Substitutions in a nanobody against an archaeal IF5A protein

The target is an archaeal translation elongation factor IF5A C-terminal domain-containing protein: MASASDLKKGSYFIHNNEPVRVIRKEVVVYGTHSHSKLKLFIQGLTEKGERNINLHHTDKVDIVEIIRKVGQVISKNDKVQIMDNVSYETLDANAPEEILNELNEGDLVTFVDFNGNVQIIDKRES

The starting nanobody, numbered sequentially along its chain, is: QVQLQESGGGSVQAGGSLRLSCVASGSIISNYDVDWYRQAPGKQRELVAGIDFLWLKNYGDFVKGRFTISRDNAKNTVYLQMDSLKPEDTAVYYCAALDVTDPSDDEDYWGHGTQVTVSS

Predicted starting complex, target first:
């Protein structure tokens, strides 16, 4: 498990049981110059804006590993269904509106899996 | 290495609109988190808007709903639509990209900037 000092812009970590993205990190000095904390500007995956939190440099954090996978669109009903091209598992996936309107059955997609939350992030060219 | 080129800047009257483009070459923009920054003379560079590889969007507090960031991965381009422009929006606007496929790479790649001038 990493420490908060390992976080940087673009890191993803678990905060209060949800994945959040680090927008930026600032060192904040309190009292005398010998004491400081980290002010992190973060955004959760469902949040519209950023918020900030303070952490100690040594606080333990659970950095999320982002693994890109390839899948194929099976159907578009209430949810987009894809098949993972490695595991052949069928998954219900979310897609940004910008991609969703362009997806058709048989299309290849890149997706990530955040503990069962499957997100399509790009349409691939065949 | 990704290379970024901004365009779409120019002069406009207050209340007008501009659309900035950030076109990537040498790499696929979908592998990057992309931000728009601005810097006015004598001021520090400040975040205007960002769009990550998951399409999660964020905006600086001063934007107040006036700007919209978007990405078109097929055109290898990220856009910043700027509406209801004010003279205080006058600045050089830069796009910056962070490669998300390499977690050890913490360096942003920057475009050369495009000037936006808003007259009253």
């Amino acid at each position: 498990m990493a420490s908060a000092s390992d976080l940087k812009k673009g890191s993803y970590f678990i905060h209060n049981n949800e994945p959040v993205r680090v927008i930026r990190k600032e060192v904040v000095v309190y009292g005398t110059h010998s004491h400081s904390k980290l002010k992190l500007f973060i955004q959760g995956l469902t949040e519209k804006g950023e918020r900030n939190i303070n952490l100690h440099h040594t606080d333990k954090v659970d950095i999320v590993e982002i693994i890109r996978k390839v899948g194929q669109v099976i159907s578009k009903n209430d949810k987009v269904q894809i098949m993972d091209n490695v595991s052949y598992e069928t998954l219900d996936a979310n897609a940004p509106e910008e991609i969703l309107n362009e997806l058709n059955e048989g299309d290849l997609v890149t997706f990530v899996d955040f503990n069962g939350n499957v997100q399509i992030i790009d349409k691939r060219e065949s | 290495q990704v290379q970024l080129q901004e365009s779409g800047g120019g002069s406009v009257q207050a209340g007008g609109s501009l659309r900035l483009s950030c076109v990537a070459s040498g790499s696929i923009i979908s592998n990057y988190d992309v931000d728009w920054y601005r810097q006015a003379p004598g001021k520090q560079r400040e975040l205007v808007a960002g769009i990550d590889f998951l399409w999660l969007k964020n905006y600086g507090d001063f934007v107040k709903g006036r700007f919209t960031i978007s990405r078109d991965n097929a055109k290898n381009t990220v856009y910043l639509q700027m509406d209801s422009l004010k003279p205080e929006d006058t600045a050089v606007y830069y796009c910056a990209a962070l490669d998300v496929t390499d977690p050890s790479d913490d360096e942003d790649y920057w475009g050369h900037g495009t000037q936006v001038t808003v007259s009253s």

No experiment stands behind these structures or binding outcomes; all are predictions.

Does a mutant with leucine in place of Trp55 (CDR2) and glutamate in place of Pro103 (CDR3) gain or lose affinity? It is predicted to lose a great deal, and the starting design remains the incumbent. Trp55 rests against the target's Pro96, Glu98 and Ile99 and hydrogen-bonds to its Ile121 backbone, whereas Pro103 only grazes its Lys8. The mutant cannot be placed reliably, and losing the indole is the likelier cause.

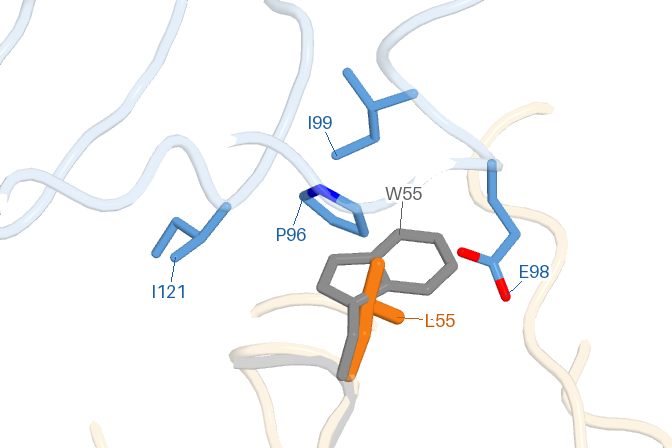
Leucine in place of Trp55, overlaid on the earlier pose, with the old side chain gray, the new orange, and target Pro96, Glu98, Ile99 and Ile121 blue. Only one of the repeated predictions is pictured each time, with dashes for its possible hydrogen bonds; some don't hold up in repeat predictions, and the text doesn't count them.

Would asparagine in place of Ile29 (CDR1) give a better binder? Yes, a far better one by prediction, and it becomes the incumbent. Ile29 has no stable contact, and Asn29 merely brushes the target's Asp122. The benefit may be indirect: neighboring Ser30 loses a hydrogen bond to Asp122 but settles against it and target Ile121, while the binder's Leu54 backbone bonds to target Gln119.

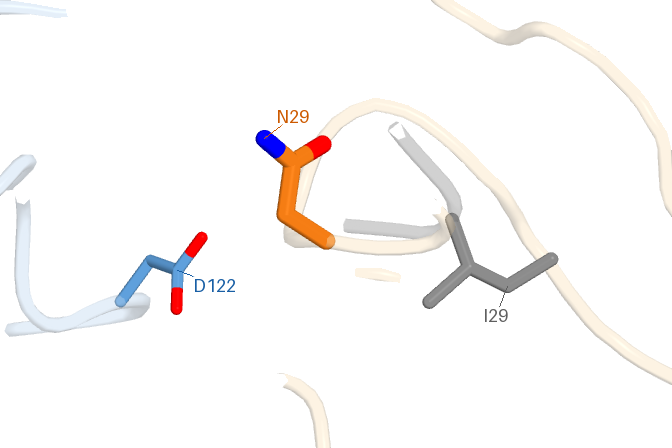
Asparagine in place of Ile29, with target Asp122.

Is threonine in place of Asn58 (CDR2), with leucine in place of Pro103, a gain or a loss? It is a predicted gain, and both substitutions carry forward. Asn58 lies against the target's Ile23, while Thr58 contacts and hydrogen-bonds to its Gln43. The binder also gains bonds from Asn31 to target Arg68 and from the Tyr59 backbone to that of target Lys48. Leu103, like proline, only skims target Lys8, though neither substitution is tested alone.

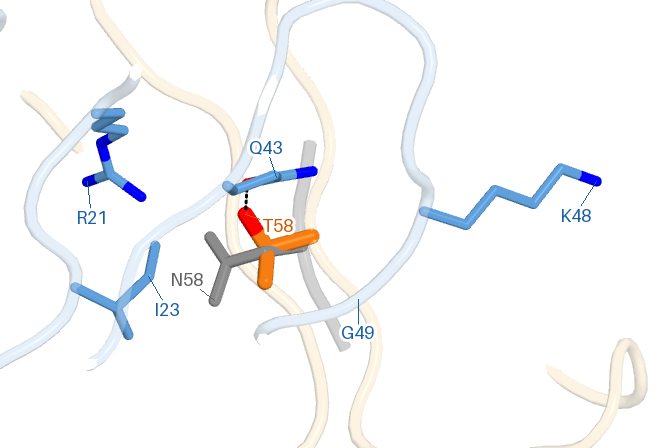
Threonine in place of Asn58, with target Ile23, Gln43 and Lys48.

What happens to affinity with arginine in place of Ser30 (CDR1) and serine in place of Asp105 (CDR3)? Predicted affinity falls, so the incumbent stays. Arg30 forms a salt bridge with the target's Asp122, and position 105, previously free, gains a backbone bond to its Lys8. However, Ser30's backbone bonds to target Arg68 and Asp122 disappear, along with its contact with Ile121. A close fit may matter more here than a charge pair.

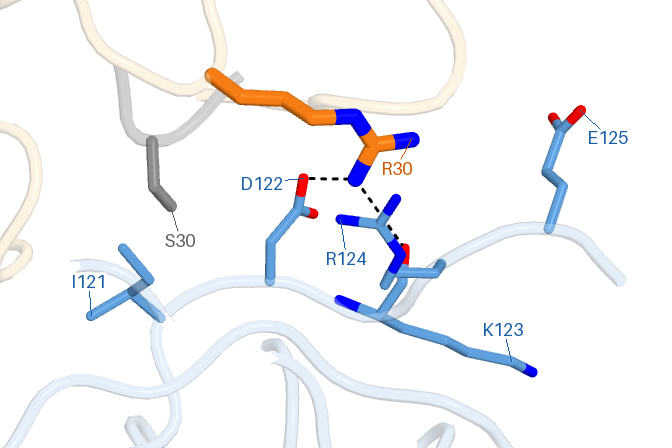
Arginine in place of Ser30, with target Ile121, Asp122 and Lys123.

Does isoleucine in place of Asn31 (CDR1), with alanine in place of Ser104 (CDR3), gain or lose affinity? The mutant loses heavily in the prediction and is set aside. Ile31 presses against the target's Arg68 and Ile121 but cannot reproduce asparagine's hydrogen bond to Arg68. The pose shifts and the binder's Ser30 loses both backbone bonds. Position 104 goes only from no contact to grazing target Lys8, so suspicion falls on Ile31.

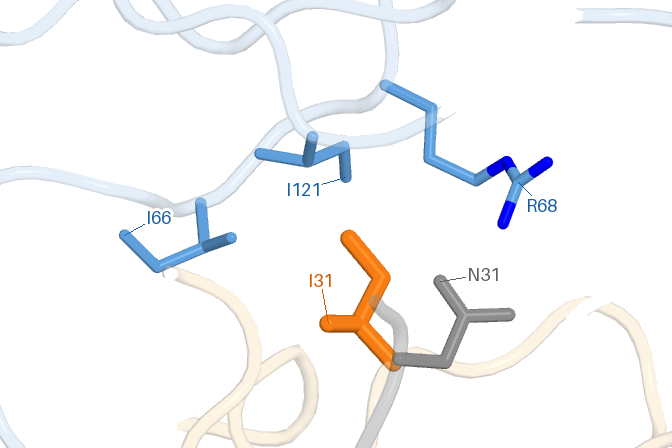
Isoleucine in place of Asn31, with target Ile66, Arg68 and Ile121.

Would glycine in place of Asp108 (CDR3) make a better binder? No, the predicted binder is far worse, and the incumbent holds. Asp108 forms a salt bridge with the target's Lys9, while glycine makes no lasting contact. Removing the charge, and perhaps loosening the loop, seems to unsettle other sites too, as the binder's Leu56 loses touch with target Tyr12.

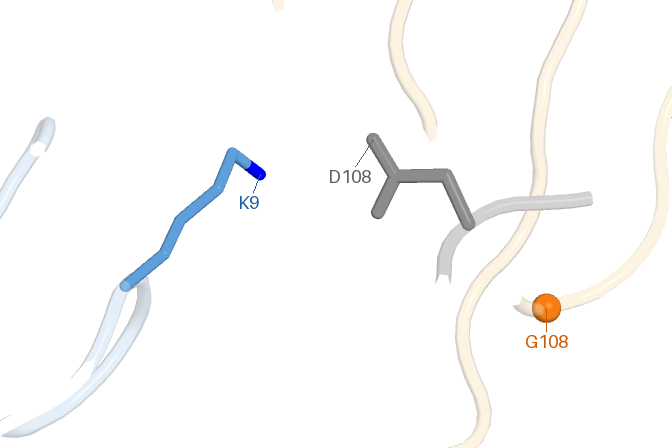
Glycine in place of Asp108, with target Lys9.

Is tyrosine in place of Asn31 a gain or a loss for binding? It is a large computed loss and is not kept. The ring lies against the target's Arg68, Thr110 and Ile121, but the hydrogen bond to Arg68 goes, as do both backbone bonds from the binder's Ser30. As with isoleucine, extra bulk appears to crowd out a precise polar arrangement.

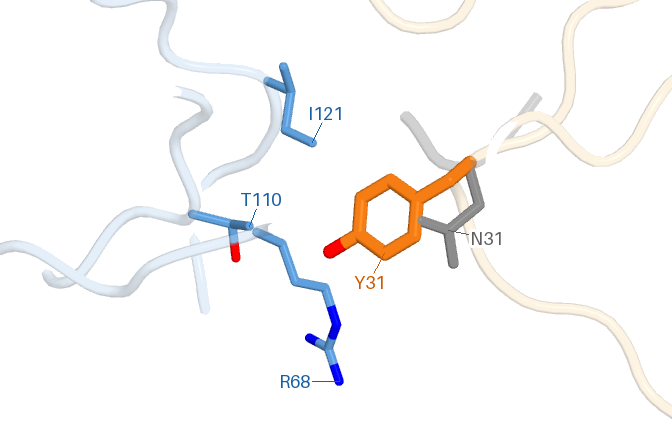
Tyrosine in place of Asn31, with target Arg68, Thr110 and Ile121.

How does affinity respond to aspartate in place of Asn31 and asparagine in place of Thr58? It is expected to drop, leaving the incumbent in place. Asp31 turns the hydrogen bond with the target's Arg68 into a salt bridge. Asn58 returns from target Gln43 to Ile23, and the binder's Tyr59 loses its backbone bond to target Lys48. The reversal at 58 could account for the drop, so aspartate's own effect remains unknown.

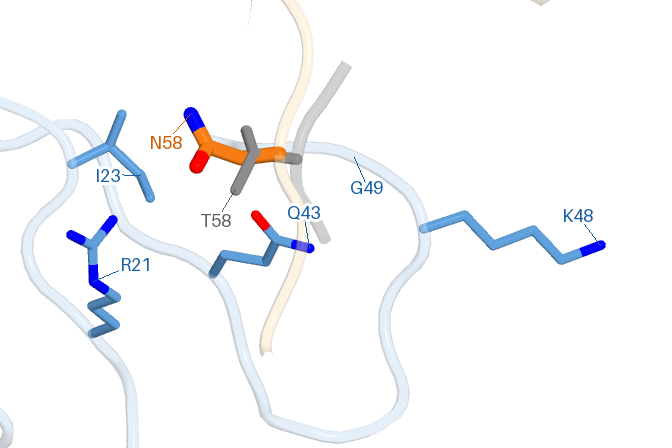
Asparagine in place of Thr58, with target Ile23, Gln43 and Lys48.

Does asparagine in place of Asp105 gain or lose affinity? Neither; predicted affinity is about the same, and the incumbent stays. Asp105 has no persistent partner and Asn105 scarcely reaches the target's Lys8, which suggests that this CDR3 charge contributes little.

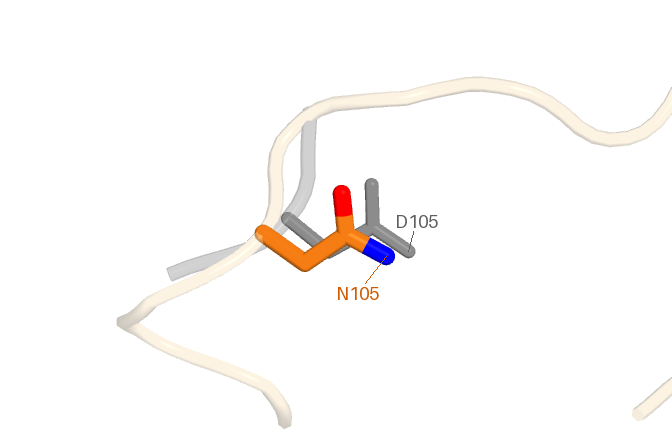
Asparagine in place of Asp105, with no target residue close enough to draw.

Would aspartate in place of Ser30 yield a better binder? No, a much worse one is predicted, and it is dropped. Serine fits against the target's Ile121 and Asp122, with backbone bonds to Arg68 and Asp122, whereas the mutant has no dependable pose. A larger, negative side chain beside Asp122 plausibly brings both crowding and repulsion.

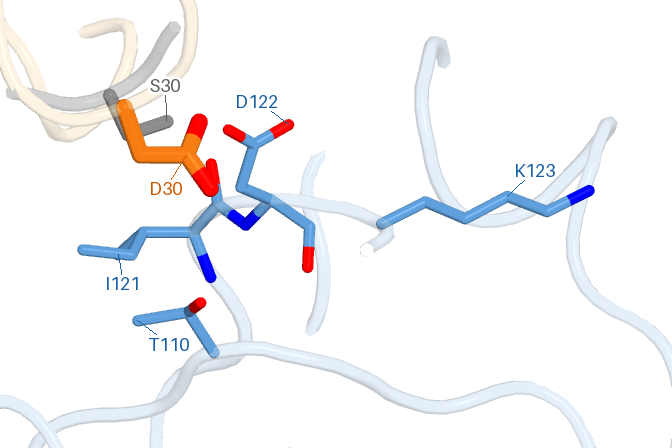
Aspartate in place of Ser30, overlaid on the earlier pose, with target Thr110, Ile121 and Asp122.

Is tyrosine in place of Phe53, with tryptophan in place of Tyr59, both in CDR2, a gain or a loss? The prediction is a large loss, so neither is kept. Phe53 contacts the target's Tyr12, Ile66 and Arg68, and Tyr53 retains only the last two. Trp59 loses the backbone bond to target Lys48, and neighboring Thr58 lets go of target Gln43. Either enlarged ring could be responsible.

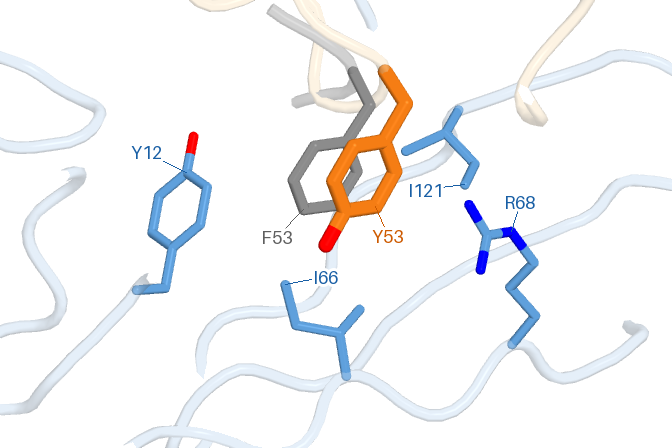
Tyrosine in place of Phe53, with target Tyr12, Ile66 and Arg68.

What becomes of affinity with leucine in place of Phe53 and phenylalanine in place of Leu56 (CDR2)? Modelled affinity falls steeply, and the incumbent remains. The pose shifts, and Leu53 touches the target's Ile121 instead of Tyr12, Ile66 and Arg68. Phe56 keeps leucine's contacts with target Arg21 and Gln43 but loses Tyr12 and Leu45. Since the pair simply exchanges two hydrophobic side chains, shape appears to matter as well as hydrophobicity.

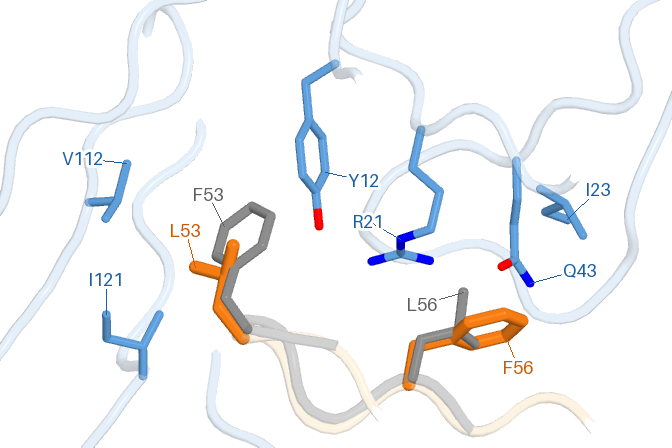
Leucine in place of Phe53 and phenylalanine in place of Leu56, with the old binder overlaid on the new pose, near target Tyr12, Arg21, Gln43 and Ile121.

Does tyrosine in place of Ser30, with phenylalanine in place of Trp55, gain or lose affinity? A large loss is predicted, and the mutant is discarded. Phe55 still meets the target's Pro96, Glu98 and Ile99 but lacks the indole NH to bond with its Ile121 backbone. Tyr30 touches only target Asp122, giving up both of serine's backbone bonds. Either substitution may hurt, and their shares cannot be separated.

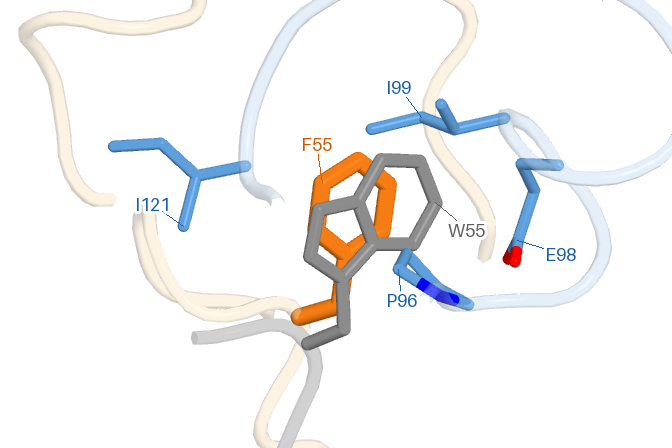
Phenylalanine in place of Trp55, with target Pro96, Glu98, Ile99 and Ile121.

Would isoleucine in place of Thr58 give a better binder? Yes, the predicted binder is better and becomes the incumbent. Isoleucine forfeits the hydrogen bond to the target's Gln43 but spans its Ile23, Gln43, Gly49 and Glu50. That broader nonpolar contact apparently outweighs both the missing bond and a lost salt bridge between the binder's Asp33 and target Arg21.

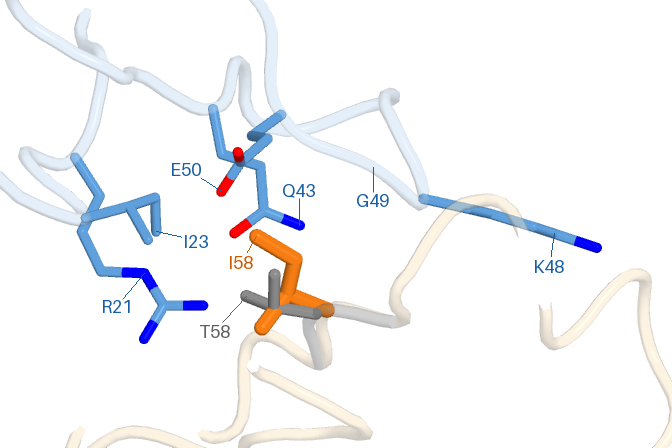
Isoleucine in place of Thr58, with target Ile23, Gln43, Gly49 and Glu50.

Is valine in place of Ile58, with glutamate in place of Asp106 (CDR3), a gain or a loss? It is a predicted loss, so the incumbent stands. Valine, one carbon shorter, keeps the target's Ile23, Gln43 and Gly49 but no longer reaches Glu50. Glu106 gives up aspartate's faint contact with target Lys8. Reduced packing at 58 is a plausible cause, though it is not isolated.

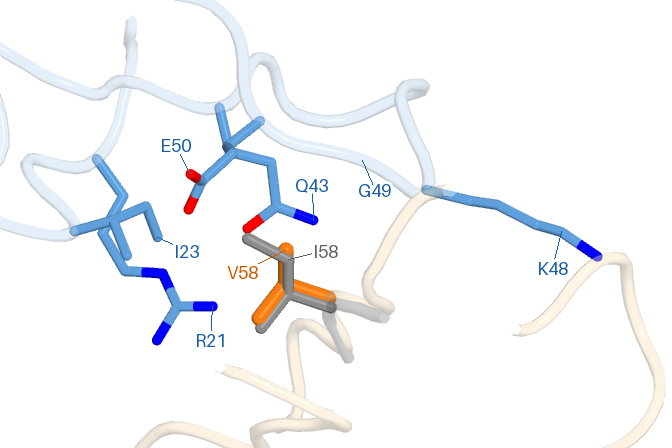
Valine in place of Ile58, with target Ile23, Gln43, Gly49 and Glu50.

The best design overall carries Asn29, Ile58 and Leu103 and is predicted to bind far better than the starting nanobody: QVQLQESGGGSVQAGGSLRLSCVASGSINSNYDVDWYRQAPGKQRELVAGIDFLWLKIYGDFVKGRFTISRDNAKNTVYLQMDSLKPEDTAVYYCAALDVTDLSDDEDYWGHGTQVTVSS

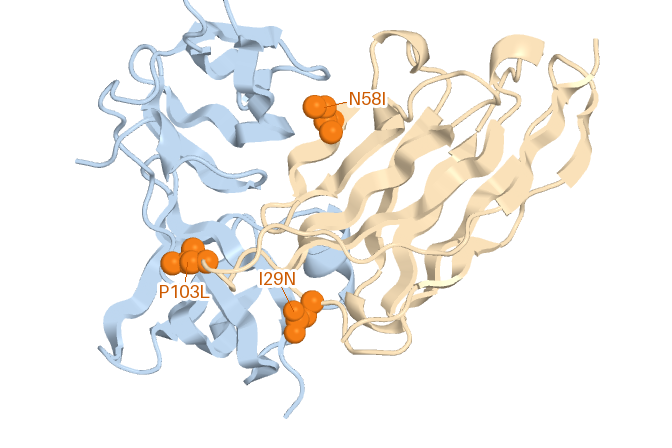
The final complex, with the target pale blue, the binder pale orange and side chains that differ from the start as orange spheres.

The predictions favor a closely fitted, largely hydrophobic CDR2. That means phenylalanine at 53 against the target's Tyr12, Ile66 and Arg68, tryptophan at 55 bonding to its Ile121 backbone, leucine at 56 against its Tyr12, Gln43 and Leu45, and isoleucine at 58 reaching from its Ile23 to Glu50. Support for 53, 55 and 56 comes only from paired substitutions.

In CDR1 they favor compact polar residues: asparagine at 29, serine at 30 beside target Asp122, and asparagine at 31 bonding to target Arg68. They also favor an acid at 108 for target Lys9, while the charge at 105 seems dispensable. The modelled interface further pairs the binder's Asp35 with target Lys9, Asp52 with Arg21 and Lys57 with Glu98, though these go untested. The predictions discourage bulk or charge at 30, large hydrophobic side chains at 31, reshaping the CDR2 aromatics, and removing the Asp108 side chain.